Scientist: What is the starting design, and how does it sit on its target? These are the sequences.

The target, a DUF3168 domain-containing protein from Bacillales: MIDLKPEIRQALLNNAALVSLLGGQKIWPEVAPDGTPEPYVTFFELVNVDELYADDQAHGSEIHFQVDVWSKGNTGPIAVEVNKTMETLGFYRTGAVDLYEDDTKTYHKALRYKINLEKE

The starting minibinder, 82 residues long: GKPLKLIRTEAELRAFIREEVEGHVRRGKLLPSEAEHVIEQAAAYAAQYMRSMTAKDQRKLVRPFLKVLVAEAKREREARAQ

This is the structural model for those sequences.
């Protein structure tokens, strides 16, 4: 089992421009601590039900992640820095979605990434 | 307002997700024919993370993820209509 979460978190934290835009080391797996001030970043590994049935035995380690940007303001500059870091790690972006969270009055940008790792 | 119930089982998780998805269908954001697929994707994702979370964190994880799936379903529907 390959767990890339520590590598992703460390790489994002090492992006000084990103940390400056966030106003701190506000990068968390899955869910941010309650009360974390915007902006912040969360990330998690995806399970793709369609590909599990069709492809999970035919491919090597194909790993998908979602990185979410949460902000009261513009998510774009933060997303640019996230994308630079994820591409440096060898991911390529497979999707981007802009959303608004009415209950928290927060702009939310979801970025999806894929990496193929050779087994051996 | 209502107290948040801790989701303890996969059946409870699925029921919570179904209720949320039905809301998206009622609001016209998701077609009824798309609902079961979205439920299955969300359940598979959320089941991986639920055991160590508070009831609040469970909702903070699931609700925005569902919105992403709903947006993806819309994009796929629009792409097929091309």
């Amino acid at each position: 089992m390959i767990d890339l979460k520590p590598e992703i978190r460390q790489a994002l934290l090492n992006n000084a421009a990103l940390v400056s835009l966030l106003g701190g080391q506000k990068i968390w797996p899955e869910v941010a601590p309650d009360g974390t001030p915007e902006p912040y970043v969360t990330f998690f590994e995806l399970v793709n039900v369609d590909e599990l049935y069709a492809d999970d035995q035919a491919h090597g380690s194909e790993i998908h992640f979602q990185v979410d940007v949460w902000s009261k303001g513009n998510t774009g500059p933060i997303a640019v820095e996230v994308n630079k870091t994820m591409e440096t790690l060898g991911f390529y972006r497979t999707g981007a979605v802009d959303l608004y969270e009415d209950d928290t009055k927060t702009y939310h940008k979801a970025l999806r990434y894929k990496i193929n790792l050779e087994k051996e | 307002g209502k107290p948040l119930k801790l989701i303890r089982t996969e059946a409870e998780l699925r029921a919570f997700i179904r209720e949320e998805v039905e809301g998206h269908v009622r609001r016209g954001k998701l077609l009824p024919s798309e609902a079961e697929h979205v439920i299955e994707q969300a359940a598979a994702y959320a089941a991986q993370y639920m055991r160590s979370m508070t009831a609040k964190d469970q909702r903070k994880l699931v609700r925005p993820f569902l919105k992403v799936l709903v947006a993806e379903a819309k994009r796929e529907r629009e792409a097929r209509a091309q």

Colleague: Its third helix supplies most of the interface. Binder L61 rests on target V31, P64 on W70 and E101, F65 on F44 and L46, V68 on A110, and A71 on V97. Binder K56, K67 and E72 form salt bridges with target D34, E101 and R112, respectively. From the second helix, binder Y45 meets target F44, while Y49 lies against target E30 and hydrogen-bonds to the backbone of E45. All these structures, and every verdict on binding, come from computation rather than experiment.

Scientist: The first round makes R75->Q in the binder's third helix. What happens?

Colleague: It is predicted to improve binding greatly. The arginine only grazes target A96 and V97, whereas the glutamine hydrogen-bonds to the backbone of A96. Its shorter, neutral side chain probably suits the exposed backbone of that strand. Elsewhere, binder Y45 shifts from target F44 to L46 and V47, and binder Y49 picks up target F44. Q75 is carried forward.

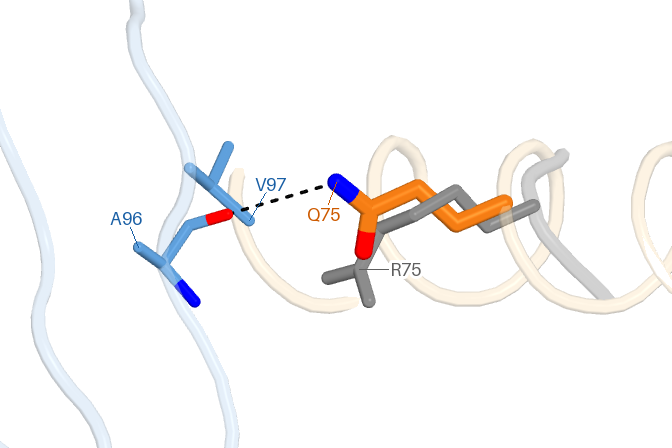
R75->Q beside target A96 and V97, with the old side chain in gray, the new one in orange and target residues in blue. Only one of the repeated predictions is pictured each time, with dashes for its possible hydrogen bonds; a bond that most other predictions lack is treated as absent in the text.

Scientist: What about F65->W, in the same helix?

Colleague: The modelled interaction gets much weaker than in the best design so far. Tryptophan keeps the phenylalanine's contacts with target F44 and L46 and also reaches Q66 and R112. The larger ring may fit poorly against those polar neighbors, so touching more residues need not help. F65 stays.

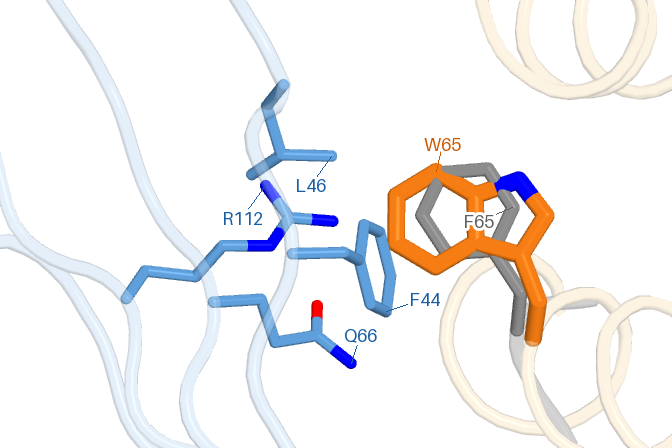
F65->W with target F44, L46, Q66 and R112.

Scientist: And reversing a charge in the third helix, with K56->E?

Colleague: That is predicted to be very damaging, and the lysine is retained. Its salt bridge with target D34 gives way to two negative charges close together, which presumably repel. Binder K60 also loses its hydrogen bond to the backbone of target A32, and binder Y49 leaves target F44.

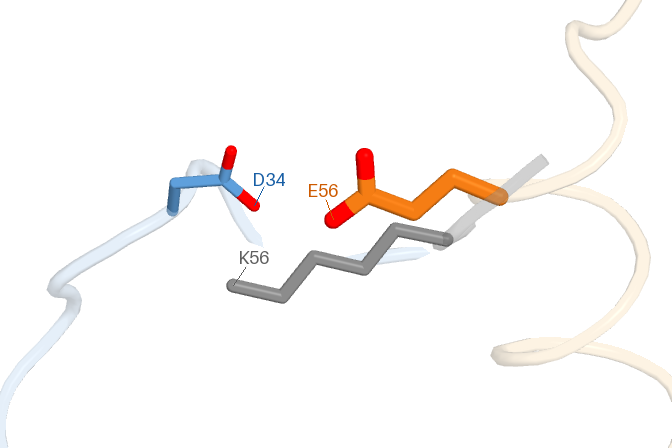
K56->E next to target D34.

Scientist: How does L61->F fare, a little farther along?

Colleague: This variant is predicted to bind more tightly. In the best design so far, the leucine rests only on target F44. Phenylalanine holds that contact and extends to E30 and V31 in a target loop, suggesting that its broad, flat ring spans the gap between strand and loop. F61 is kept alongside Q75.

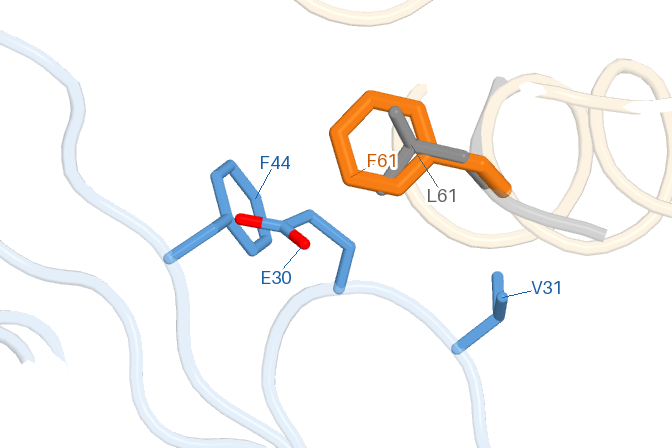
L61->F with target E30, V31 and F44.

Scientist: This round pairs A15->K in the binder's first helix with L31->E in a loop. What is the result?

Colleague: The pair is predicted to be tolerated, with essentially no change. Neither position makes a lasting contact with the target before or after, which probably explains why the new charges matter so little. Neither mutation is adopted.

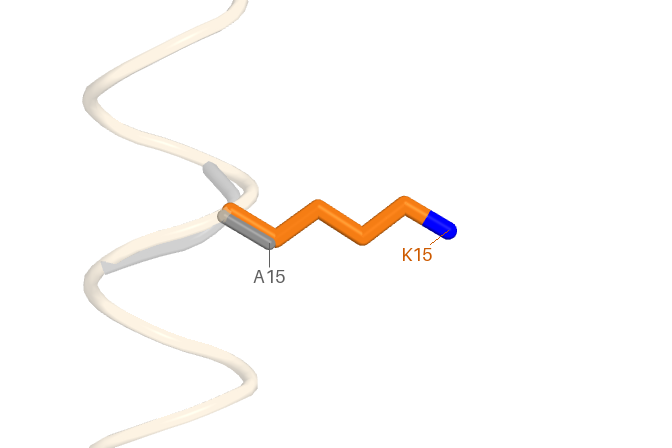
A15->K, with no target residue near enough to be drawn.

Scientist: Back in the third helix, what does V68->F do?

Colleague: It is predicted to impair binding severely. Valine nestles against target V97, L99 and A110. Phenylalanine keeps V97 and A110, but loses L99 and meets Q66 and R112. I infer that this hydrophobic patch has room for a compact side chain, while a ring spills toward polar residues. V68 remains.

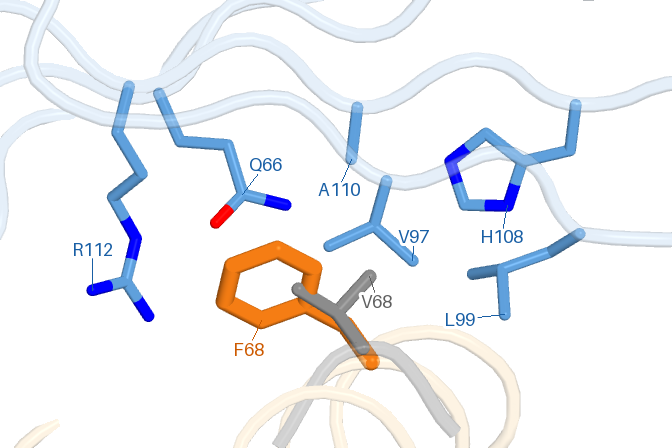
V68->F among target Q66, V97, L99, H108, A110 and R112.

Scientist: Suppose two arginines go in, M53->R in a binder loop and P64->R in the third helix?

Colleague: That design is far inferior by the score and is dropped. The methionine's contact with target E30 disappears, and position 64 keeps target W70 but loses E101. Binder Y49 loses its hold on target E30, F44 and the E45 backbone, while binder R51 comes near the likewise positive target K5. The disruption is widespread, and neither mutation can be blamed alone.

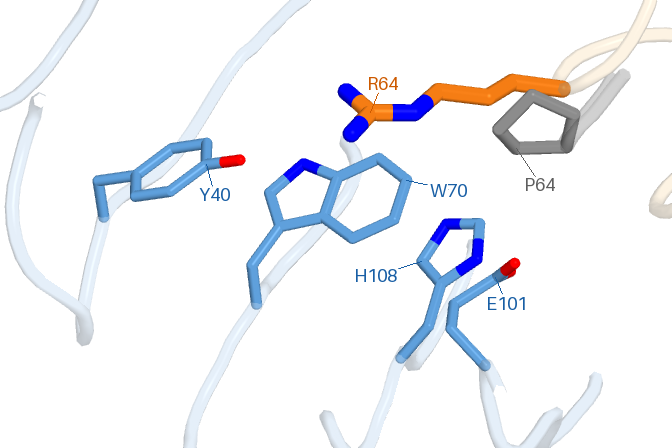
P64->R with target Y40, W70, E101 and H108.

Scientist: What about small polar residues in the third helix, K56->S with P64->N?

Colleague: The variant is predicted to bind much more weakly. Serine gives up the salt bridge to target D34, and asparagine only brushes target W70, where proline sits against both W70 and E101. Binder K67 loses its hydrogen bond to the backbone of target Y100, and target L99 trades binder V68 for A71. Either mutation could be responsible, and neither is kept.

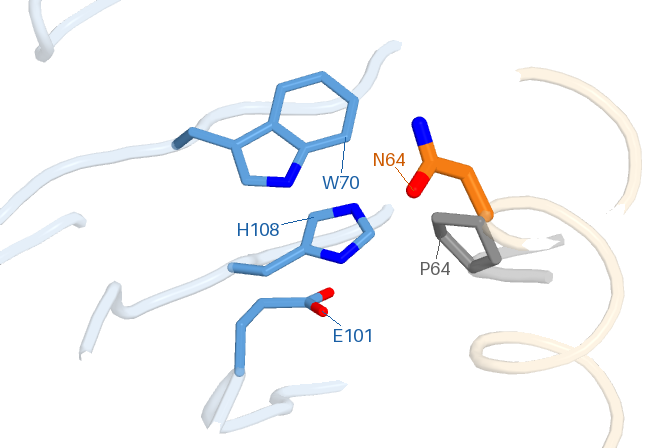
P64->N near target W70, E101 and H108.

Scientist: How does L69->R, also in that helix, compare?

Colleague: It is inferior by the score to the best design so far. The leucine makes only glancing contact with target R112, but arginine puts a second positive charge beside it. Repulsion is the likely cost, even at the rim of the interface, and L69 stays.

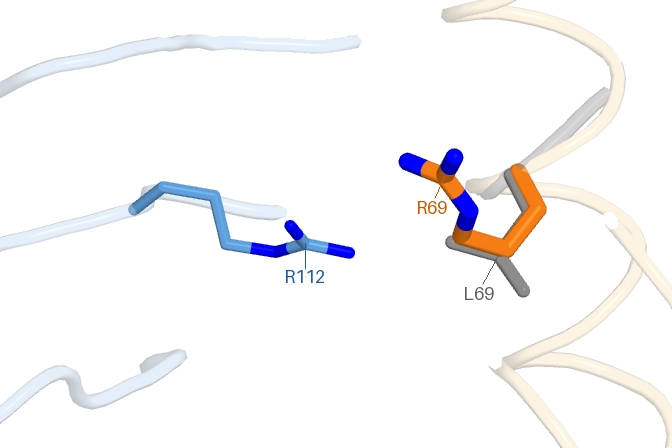
L69->R beside target R112.

Scientist: And P64->Y on its own?

Colleague: The modelled interaction gets far weaker, so proline is retained. Tyrosine touches the same target residues, W70 and E101, but its neighbors suffer. Binder K60 and K67 lose their hydrogen bonds to the backbones of target A32 and Y100, and binder V68 loses target L99. The bulky ring may prop the helix away from the surface.

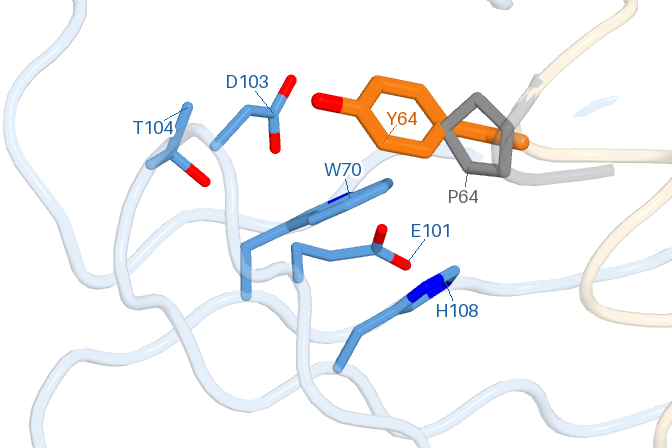
P64->Y with target W70, E101, D103, T104 and H108.

Scientist: What does a tyrosine do one helical turn along, with V68->Y?

Colleague: It is predicted to be highly damaging and is not adopted. Like phenylalanine, it keeps target V97 and A110, loses L99 and reaches R112. The added hydroxyl offers no rescue, which supports the idea that an aromatic ring is too large here.

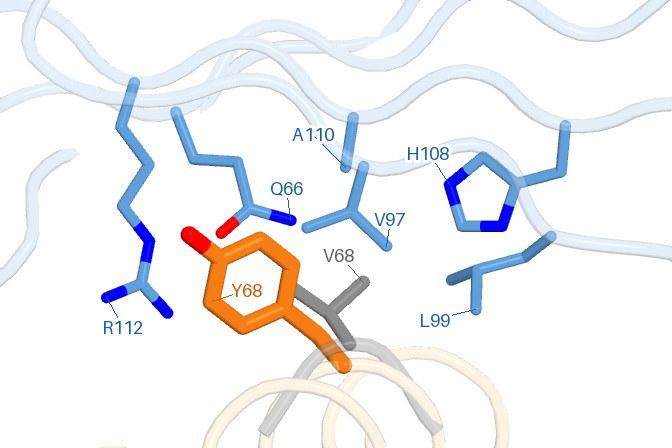
V68->Y among target Q66, V97, L99, H108, A110 and R112.

Scientist: What if F61->I accompanies V68->F?

Colleague: Together they are predicted to impair binding greatly. In the best design so far, F61 covers target E30, V31 and F44, and V68 covers target V97, L99 and A110. The variant cannot be placed reliably on the target, so there are no new contacts to interpret. V68->F is already costly alone, leaving the isoleucine's effect unknown. Both are discarded.

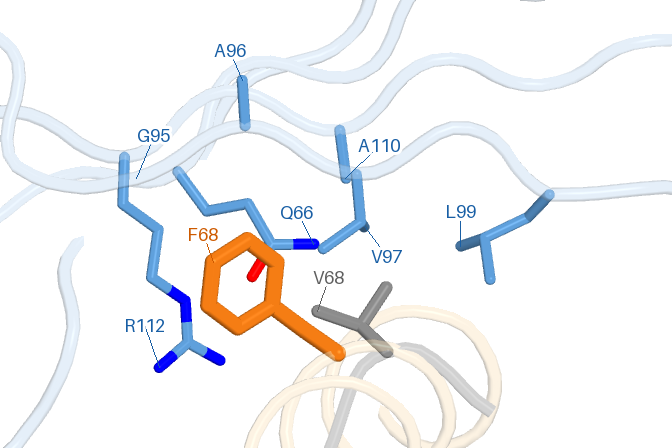
V68->F with target Q66, G95, A96, V97, L99, A110 and R112.

Scientist: In the binder's second helix, what comes of Q41->I with Y45->T?

Colleague: The pair is predicted to be advantageous, and both join the best design so far. Isoleucine meets target V49, where glutamine has no stable contact. The tyrosine lies on target L46 and V47, whereas threonine lies on F44 and L46 and hydrogen-bonds to the V47 backbone. Binder E40 and A44 now reach target V49 and V47, and binder Q48 bonds to the backbone of target E45. The helix plausibly settles closer, though the credit cannot be divided between the mutations.

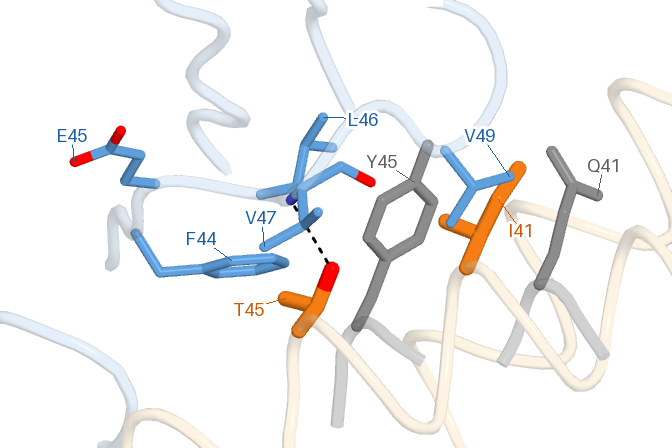
Y45->T and Q41->I with target F44, E45, L46, V47 and V49.

Scientist: How about K60->V together with F61->W, in the third helix?

Colleague: This design is predicted to bind more weakly and is set aside. Lysine touches target V31, bonds to the A32 backbone and forms a salt bridge with D34, while valine merely skims V31. Tryptophan keeps the phenylalanine's target partners, E30, V31 and F44. The lost polar contacts are a plausible cause, but the larger ring may contribute too.

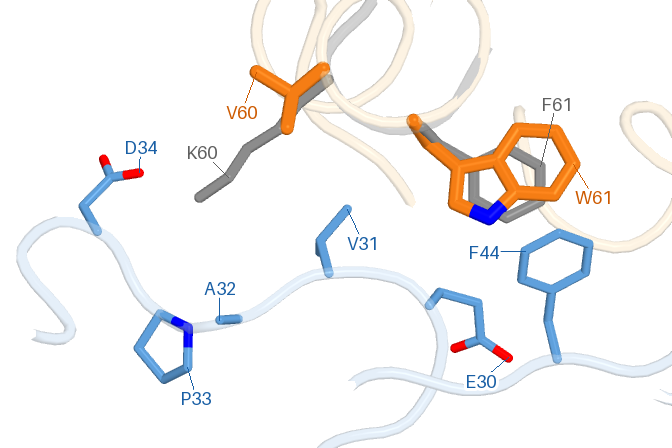
F61->W and K60->V with target E30, V31, A32, P33, D34 and F44.

Scientist: What does A44->F do in the binder's second helix?

Colleague: The modelled interaction is about as strong as before. Alanine touches target V47, and phenylalanine adds target V49 and L52. The contacts don't explain why that extra hydrophobic packing brings no gain. The binder keeps A44.

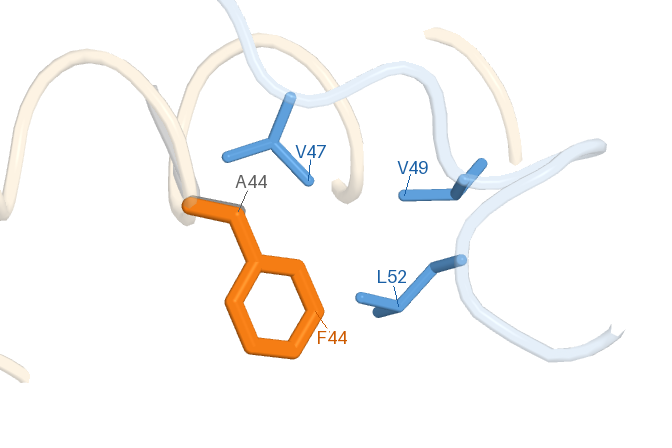
Binder A44->F beside target V47, V49 and L52.

Scientist: Staying in that helix, what happens with E40->P and Y49->L?

Colleague: The combination is predicted to be very damaging, and neither mutation is kept. Proline loses the glutamate's contact with target V49. Leucine still meets target E30 and F44, but lacks the tyrosine's hydrogen bond to the E45 backbone. Binder F61 and F65 also lose target V31 and Q66, respectively. Both the missing bond and a helix distorted by proline could contribute.

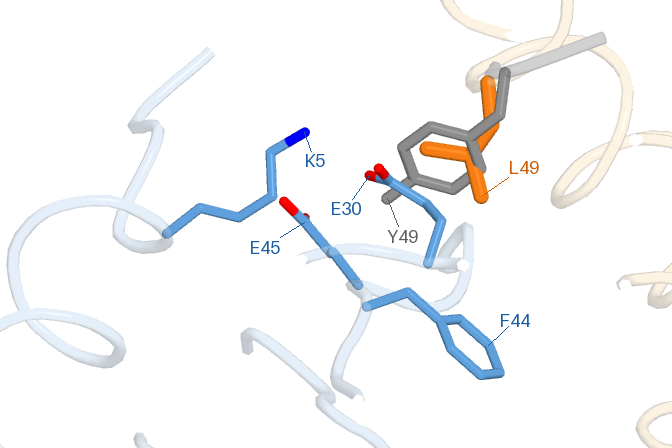
Binder Y49->L with target K5, E30, F44 and E45.

Scientist: And S52->G, in the loop before the binder's third helix?

Colleague: It is roughly level by the score. Neither serine nor glycine engages the target consistently, and any added loop flexibility seems to matter little. S52 stays.

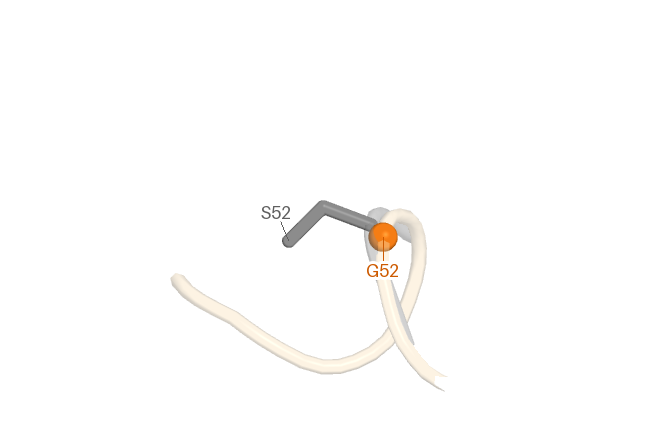
S52->G, with no target residue close enough to be shown.

Scientist: Which design comes out best overall?

Colleague: The one carrying Q41->I, Y45->T, L61->F and R75->Q. It is far superior to the start by the score, and its interface is predicted with confidence.

Its sequence: GKPLKLIRTEAELRAFIREEVEGHVRRGKLLPSEAEHVIEIAAATAAQYMRSMTAKDQRKFVRPFLKVLVAEAKQEREARAQ

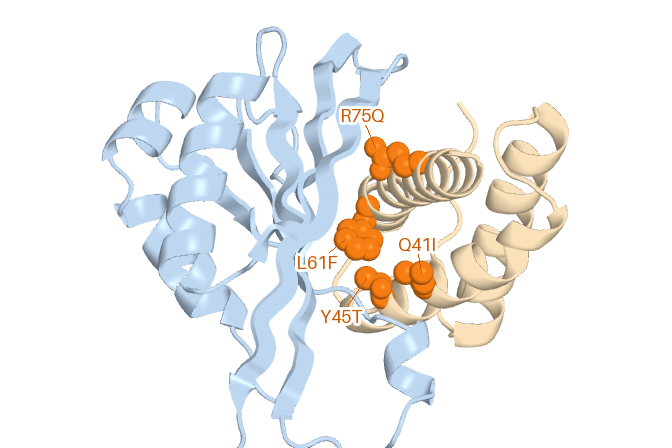
The whole final complex, with the target in pale blue, the binder in pale orange and side chains that differ from the start as orange spheres.

Scientist: So what does this target want from a binder?

Colleague: The predictions favor a hydrophobic face with carefully sized side chains. On the binder's third helix, that means phenylalanines at 61 and 65 around target F44, a compact proline at 64 against target W70, and a small valine at 68 on target V97, L99 and A110. On the second helix, they favor isoleucine at 41 and threonine at 45 as a pair, lying along target F44 to V49.

Polar contacts surround that face. Binder K56 and K60 pair with target D34, K67 with target E101, and E72 with target R112. Binder T45, Q48, Y49, K60, K67 and Q75 hydrogen-bond to the target's backbone, with the clearest single-mutation support for glutamine at 75.

The predictions argue against aromatic rings at binder 64 and 68, tryptophan at 65, a negative charge at 56 beside target D34, and a positive one at 69 beside target R112. The mutations away from the interface make little difference, and added contacts alone are no guarantee of tighter predicted binding.